# Side-chain recognition between a minibinder and a helix-turn-helix protein

The target was a helix-turn-helix domain-containing protein from Alphaproteobacteria.

Target sequence: MTLRSNLMTALRHEVKRWNVTQAEAAARLGISQPRLNKLVKGRFNEFRLDTLAELASKAGLTLRMTIAAPKPPPKKKRAAEKTPVAA

Starting minibinder: SLEEDQFIALQMMIQAFKFLRMAKRSGNKELVREIRELIRQLESVLQEKDAEKAERSLRIAIEKFREIKRKIAASA

Modelled complex:
Amino acid sequence: MTLRSNLMTALRHEVKRWNVTQAEAAARLGISQPRLNKLVKGRFNEFRLDTLAELASKAGLTLRMTIAAPKPPPKKKRAAEKTPVAA
Amino acid sequence: SLEEDQFIALQMMIQAFKFLRMAKRSGNKELVREIRELIRQLESVLQEKDAEKAERSLRIAIEKFREIKRKIAASA
């Protein structure tokens, strides 16, 4: 489960949910139709991660963690494990 | 972990791009520069392979993100 793969899947699902032509979807994302076609086909190796993040932002997506193990990652900050006892 | 920190960085990057578009629309050039620096810091986290370096880099990004959010809230 890679970050790029997760982000591509979310983008493909959102574009499909829009139910518009590829021309209109490309316009919403601000990319060419050939580039949109690569996105829809799942060719994630042709997209940089920062590019996918920008597209996700334009699409209004919020990325959710997919839990694949029994210990879910709800803790986004781990510095607290060094918290002193005294206070 | 490295993966958790990189996931957080990606989430922040998605929000940072939203803030970038807002800052460009408002003509706030100083804020645009600050948000671009945040995005570069987040990209560094995403490219890092050492878990401790990624955690330190993410902490820097979190502080930049908080400062940008304060400036946006102050302008609202």

All structures and binding outcomes described here were computed, not measured.

The 76-residue binder had three helices and met the target mainly through helix 1. Binder residues F7, L10 and I14 covered a largely nonpolar patch around target L63, while M13 and F17 lay against the helix bearing target A53. Binder Q11, K18 and R21 added hydrogen bonds. From helix 2, L46 touched target L49, and E43 sat near target D50.

Each candidate was made from the baseline, the best design up to that point. Below, residues belong to the binder unless marked as the target's.

1. F17W enlarged the ring that rested on target A53 and E54. So edited, the binder was predicted to bind much less strongly. It could not be placed reliably on the target, so no contacts explained the loss; the indole may have been too bulky for this site.

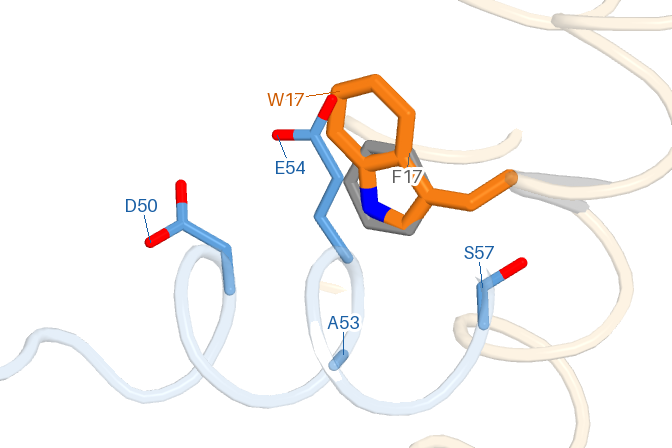
F17W is overlaid on the baseline pose, with the old side chain gray, the new one orange, and target D50, A53, E54 and S57 blue. The close-ups each come from a single predicted structure, whose polar contacts are dashed; a bond that most other predictions lack is treated as absent in the text.

2. E43N replaced the helix 2 carboxylate beside target D50 with a shorter, neutral amide. The candidate was predicted to bind more tightly and became the baseline. N43 lay against target D50 and hydrogen-bonded to it, probably turning a repulsion between two acids into a favorable contact.

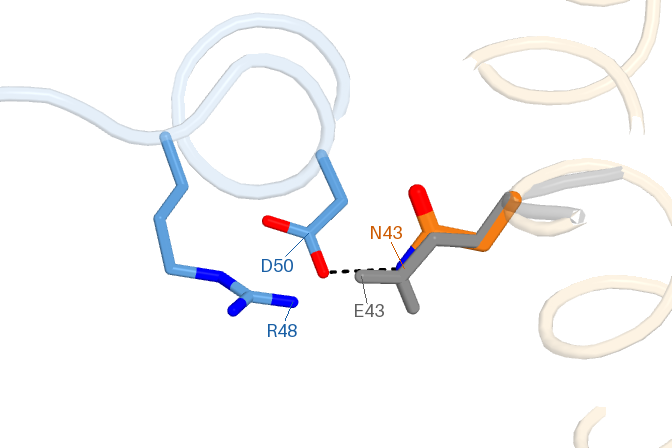
E43N is shown with target R48 and D50.

3. F17L, L46F and I72V came together. F17 had touched target A53 and E54, L46 had touched target L49, and I72 in helix 3 had no steady partner. Once they were made, the modelled interaction was severely undermined. L17 kept both neighbors and F46 added target L3, but the binder shifted, parting L10 from target L49 and M13 from target D50 and A53. Either the lost ring or the added bulk could have unseated helix 1.

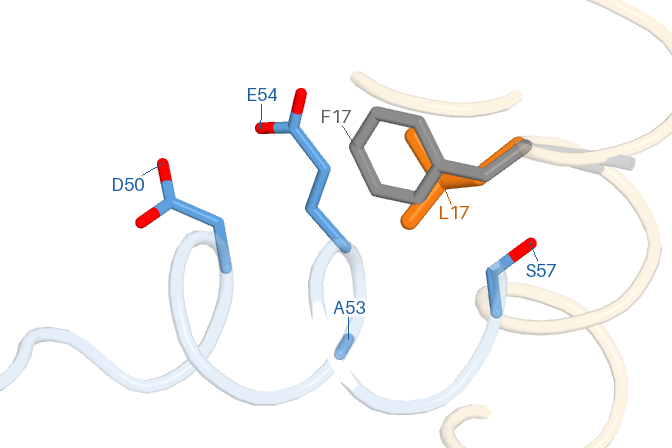
F17L is shown with target D50, A53, E54 and S57.

4. L10G, M13R and F17Y altered successive turns of helix 1. L10 had nestled among target L3, L7, L49 and L63, while M13 and F17 together covered target D50, A53 and E54. With these edits introduced, predicted binding was greatly weakened, and no dependable pose emerged. Glycine removes packing and loosens helices, but no single edit could be blamed.

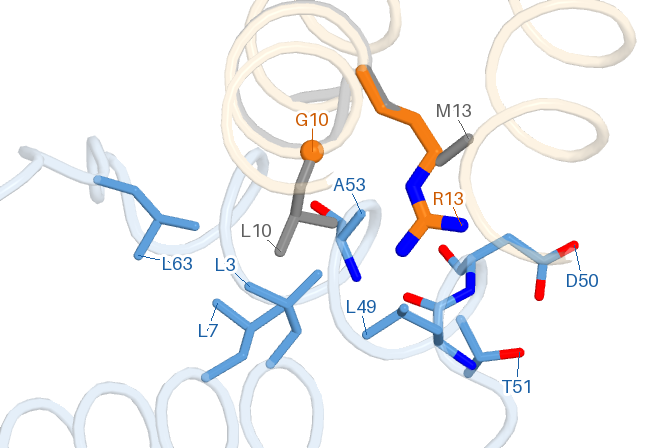
L10G and M13R are overlaid on the baseline pose beside target L3, L7, L49, D50, T51, A53 and L63.

5. F17N put a small amide in place of the ring over target A53 and E54. The computed outcome was a strongly destabilized complex. N17 reached only target E54, suggesting that nonpolar cover for the methyl group of target A53 was part of the ring's contribution.

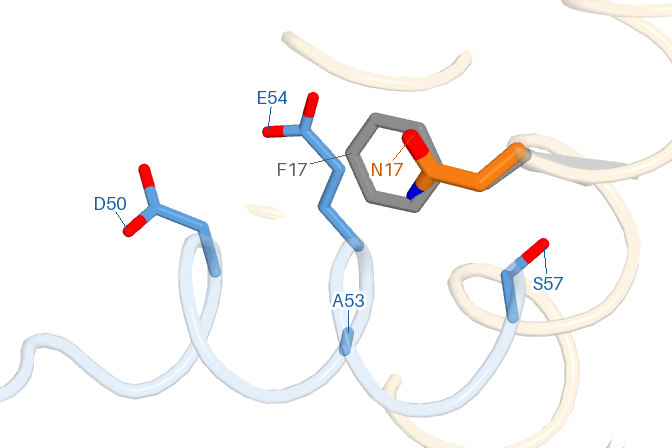
F17N is shown with target D50, A53, E54 and S57.

6. L10V shortened the side chain lodged among target L3, L7, L49 and L63. This binder was expected to bind about as strongly as the baseline, which was retained. V10 touched only target L7, so a smaller aliphatic group apparently sufficed despite its shorter reach.

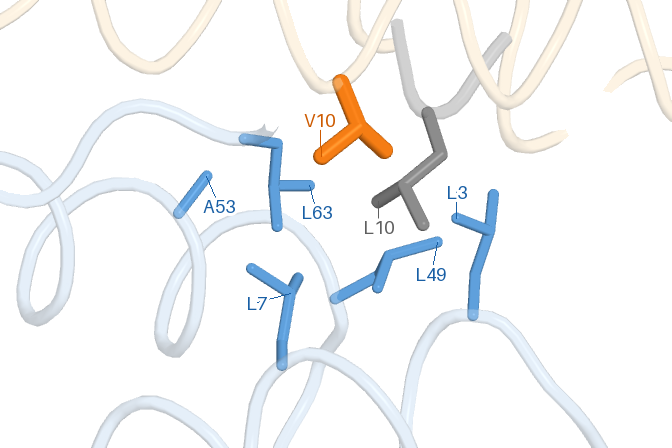
L10V is shown with target L3, L7, L49, A53 and L63.

7. E4Q neutralized a residue early in helix 1 that had no lasting target contact. In predicted binding, the candidate was nearly indistinguishable from the baseline and was set aside. Q4 merely grazed target M65, probably too lightly to matter.

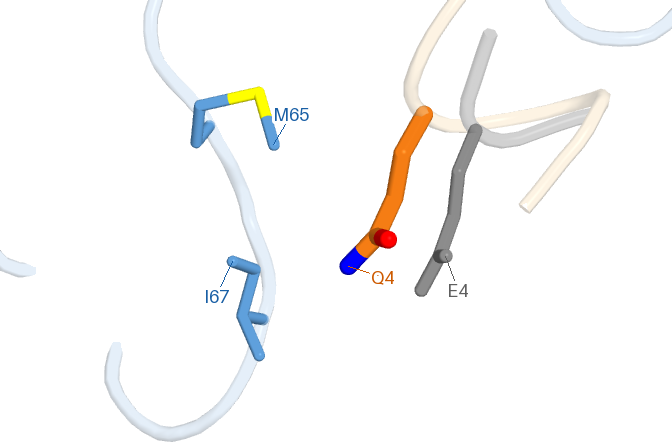
E4Q is shown with target M65 and I67.

8. I14V was combined with R25Y and I72V. Of the old residues, only I14 had engaged the target, fitting against target A53, A56, S57 and L63, with a backbone hydrogen bond to that serine. Once the edits were made, the modelled interaction was undermined. V14 kept those contacts and the other two made none, but the binder moved and F7 left target L63. Valine may have filled the site less snugly, although its effect was not isolated.

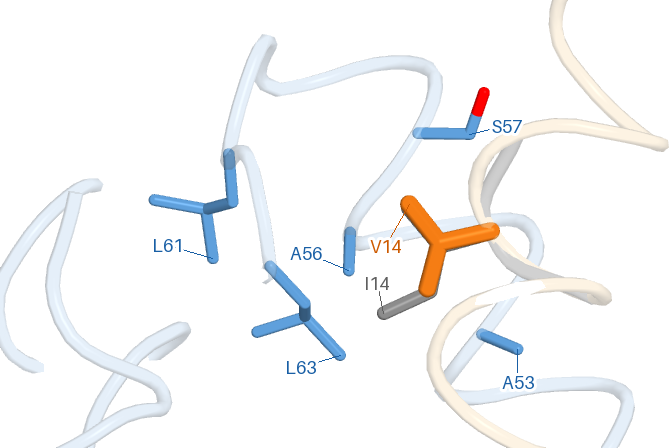
I14V is shown with target A53, A56, S57, L61 and L63.

9. R21Q was paired with F65Q. R21 had lain against target S57 and K58, hydrogen-bonding to the serine's side chain and backbone; F65 in helix 3 had no steady target contact. With both introduced, predicted binding was sharply weakened. Neither glutamine engaged the target, and the binder shifted, bringing K18 against target S57. The lost arginine bonds were a plausible cause, though F65Q might also have disturbed the binder's fold.

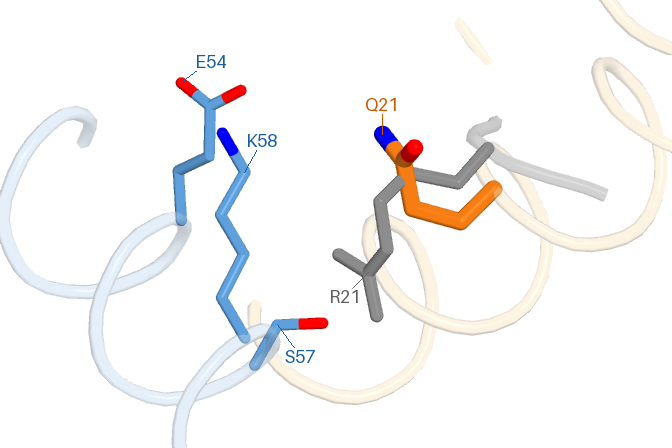
R21Q is shown with target E54, S57 and K58.

10. Q11E placed a charge on the helix 1 residue that touched target L63 and hydrogen-bonded to its backbone. The computed outcome was a complex of about equal stability, and the edit was not kept. E11 held the contact without the bond, which therefore seemed dispensable.

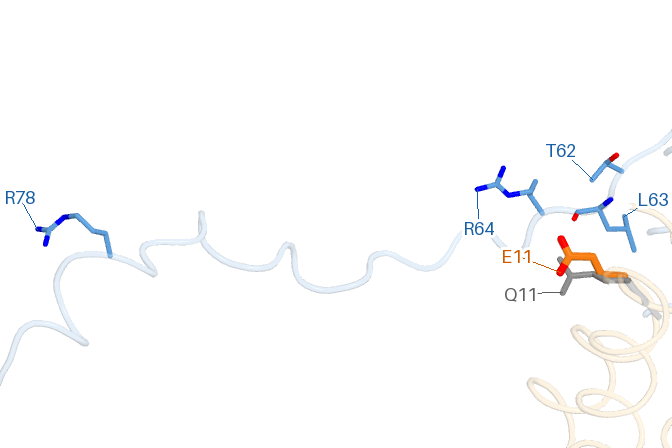
Q11E is shown with target T62, L63, R64 and R78.

11. F17V removed the ring over target A53 and E54, while F19W enlarged a helix 1 residue outside the interface. So edited, the binder was predicted to bind far less strongly. Its position was too uncertain to assign contacts. The loss resembled earlier results at position 17, but F19W may have contributed.

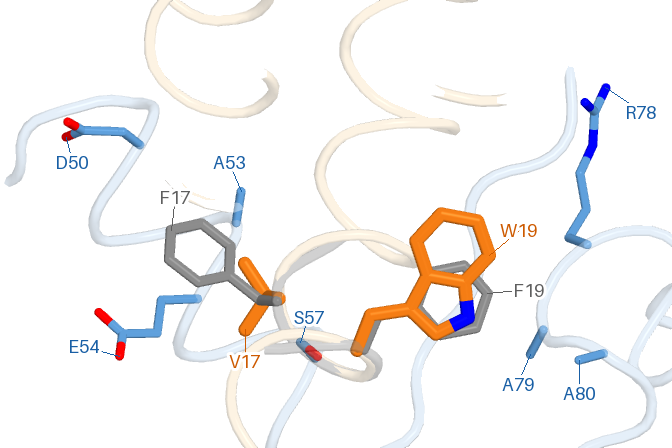
F17V and F19W are overlaid on the baseline pose, with target residues including D50, A53, E54, S57 and R78.

12. F7Y, F17Y and R25W all fell in helix 1. F7 had touched target L3, L63, R64 and M65, F17 had covered target A53 and E54, and R25 had no steady partner. The candidate was predicted to bind more loosely. In a shifted pose, Y17 kept its partners, W25 stayed free, and Y7 met only target L3 and A69. The added hydroxyls may have suited the nonpolar surfaces poorly, but the edits were not separated.

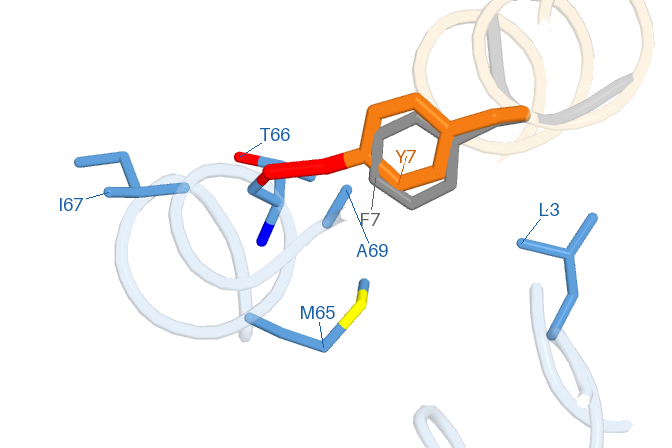
F7Y is shown with target L3, M65, T66, I67 and A69.

13. R21M, M22D and N43Q changed the arginine bonded to target S57, its noncontacting neighbor, and the amide bonded to target D50. Once they were made, the modelled interaction was heavily undermined. Q43 kept its bond and D22 found no partner, while M21 touched target S57 without bonding. As the binder shifted, K18 gained contacts with target S57 and L61, but F7 left target R64 and Q11 lost its hydrogen bond. As in candidate 9, removal of the arginine was a likely but unproven cause.

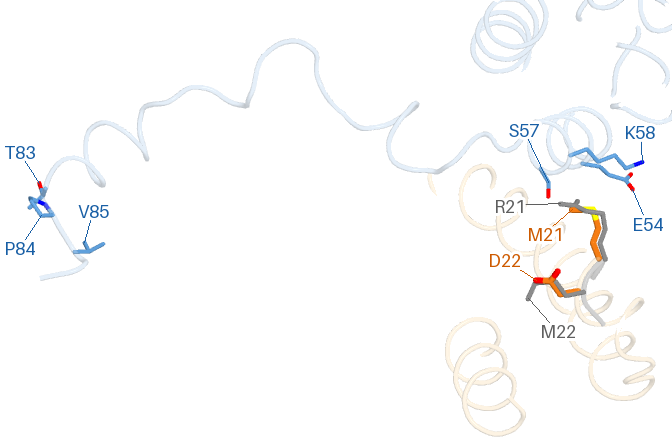
R21M and M22D are shown with target residues including E54, S57 and K58.

14. A16S in helix 1 and A76Q at the C terminus replaced alanines that had no steady target contact. When they were introduced, predicted binding improved, and both joined E43N in the baseline. Neither new residue engaged the target, so the contacts left the gain unexplained.

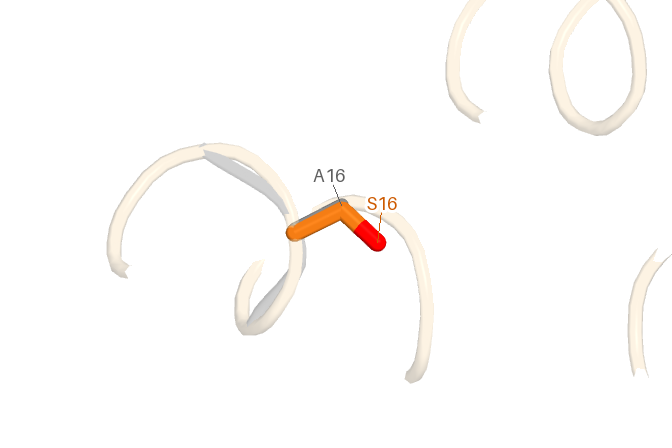
A16S is shown with no target residue close enough to draw.

15. K69S removed a helix 3 charge outside the interface. The computed outcome was essentially unchanged stability, and the baseline stood. S69 likewise found no partner, and N43 lost its packing against target D50 at no evident cost.

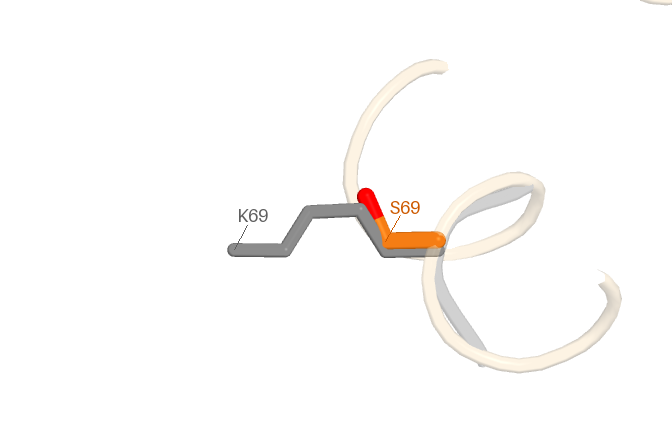
K69S is shown with no target residue nearby.

16. Q6R, F7L and L46A came together. Q6 had brushed target L3, F7 by then rested on target L3 and L63, and L46 on target L49. This binder was predicted to bind more strongly and became the baseline. R6 still brushed target L3, L7 met target M65, and A46 skimmed target L3 and L49. The binder resettled, bringing F17 against target D50 and Q47 against target L49, while N43 lost its hydrogen bond. Smaller side chains may have allowed a better seating, though no edit could be credited alone.

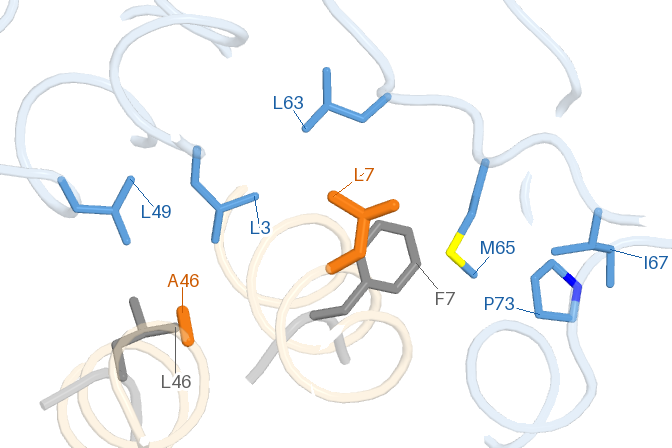
F7L and L46A are shown with target L3, L49, L63, M65, I67 and P73.

17. L58N made a noncontacting helix 3 residue polar. Predicted binding was about level with the baseline, and the edit was dropped. The pose shifted, but N58 formed no steady target contact, which probably accounted for the indifference.

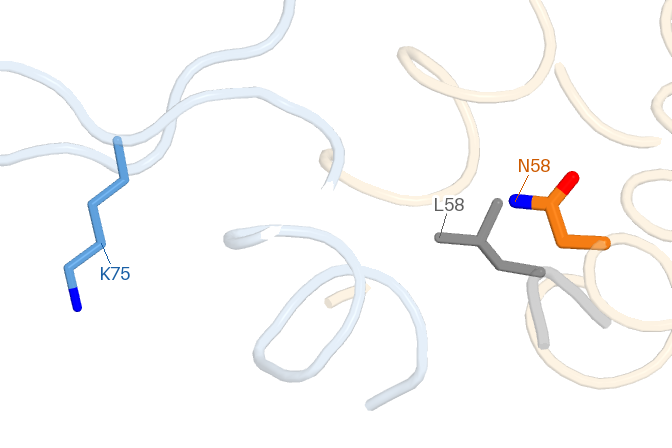
L58N is shown with target K75.

The best design was candidate 16, carrying Q6R, F7L, A16S, E43N, L46A and A76Q. It was predicted to bind far better than the starting design, through a confidently modelled interface.

Final sequence: SLEEDRLIALQMMIQSFKFLRMAKRSGNKELVREIRELIRQLNSVAQEKDAEKAERSLRIAIEKFREIKRKIAASQ

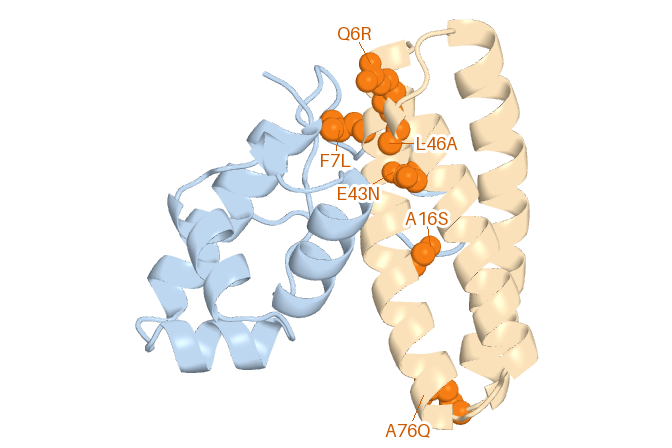
The final complex is shown with the target pale blue, the binder pale orange, and side chains that differ from the start as orange spheres.

The predictions favored a helix presenting a nonpolar stripe: L10 among the target's leucines, M13 against target L49, D50 and A53, I14 between target A53 and L63, and F17 across target D50, A53 and E54. Position 10 tolerated valine, whereas every candidate that replaced F17 fared worse, as did the one that shortened I14. The predictions also favored R21 hydrogen-bonded to target S57, although the evidence at positions 14 and 21 came only from combined edits.

Around that stripe, they favored a neutral amide at position 43 and, as a set with R6, the smaller L7 and A46. The hydrogen bond from Q11 appeared optional. They argued against an acid facing target D50, a larger ring or small polar group at position 17, and combinations that gave up the arginine at position 21.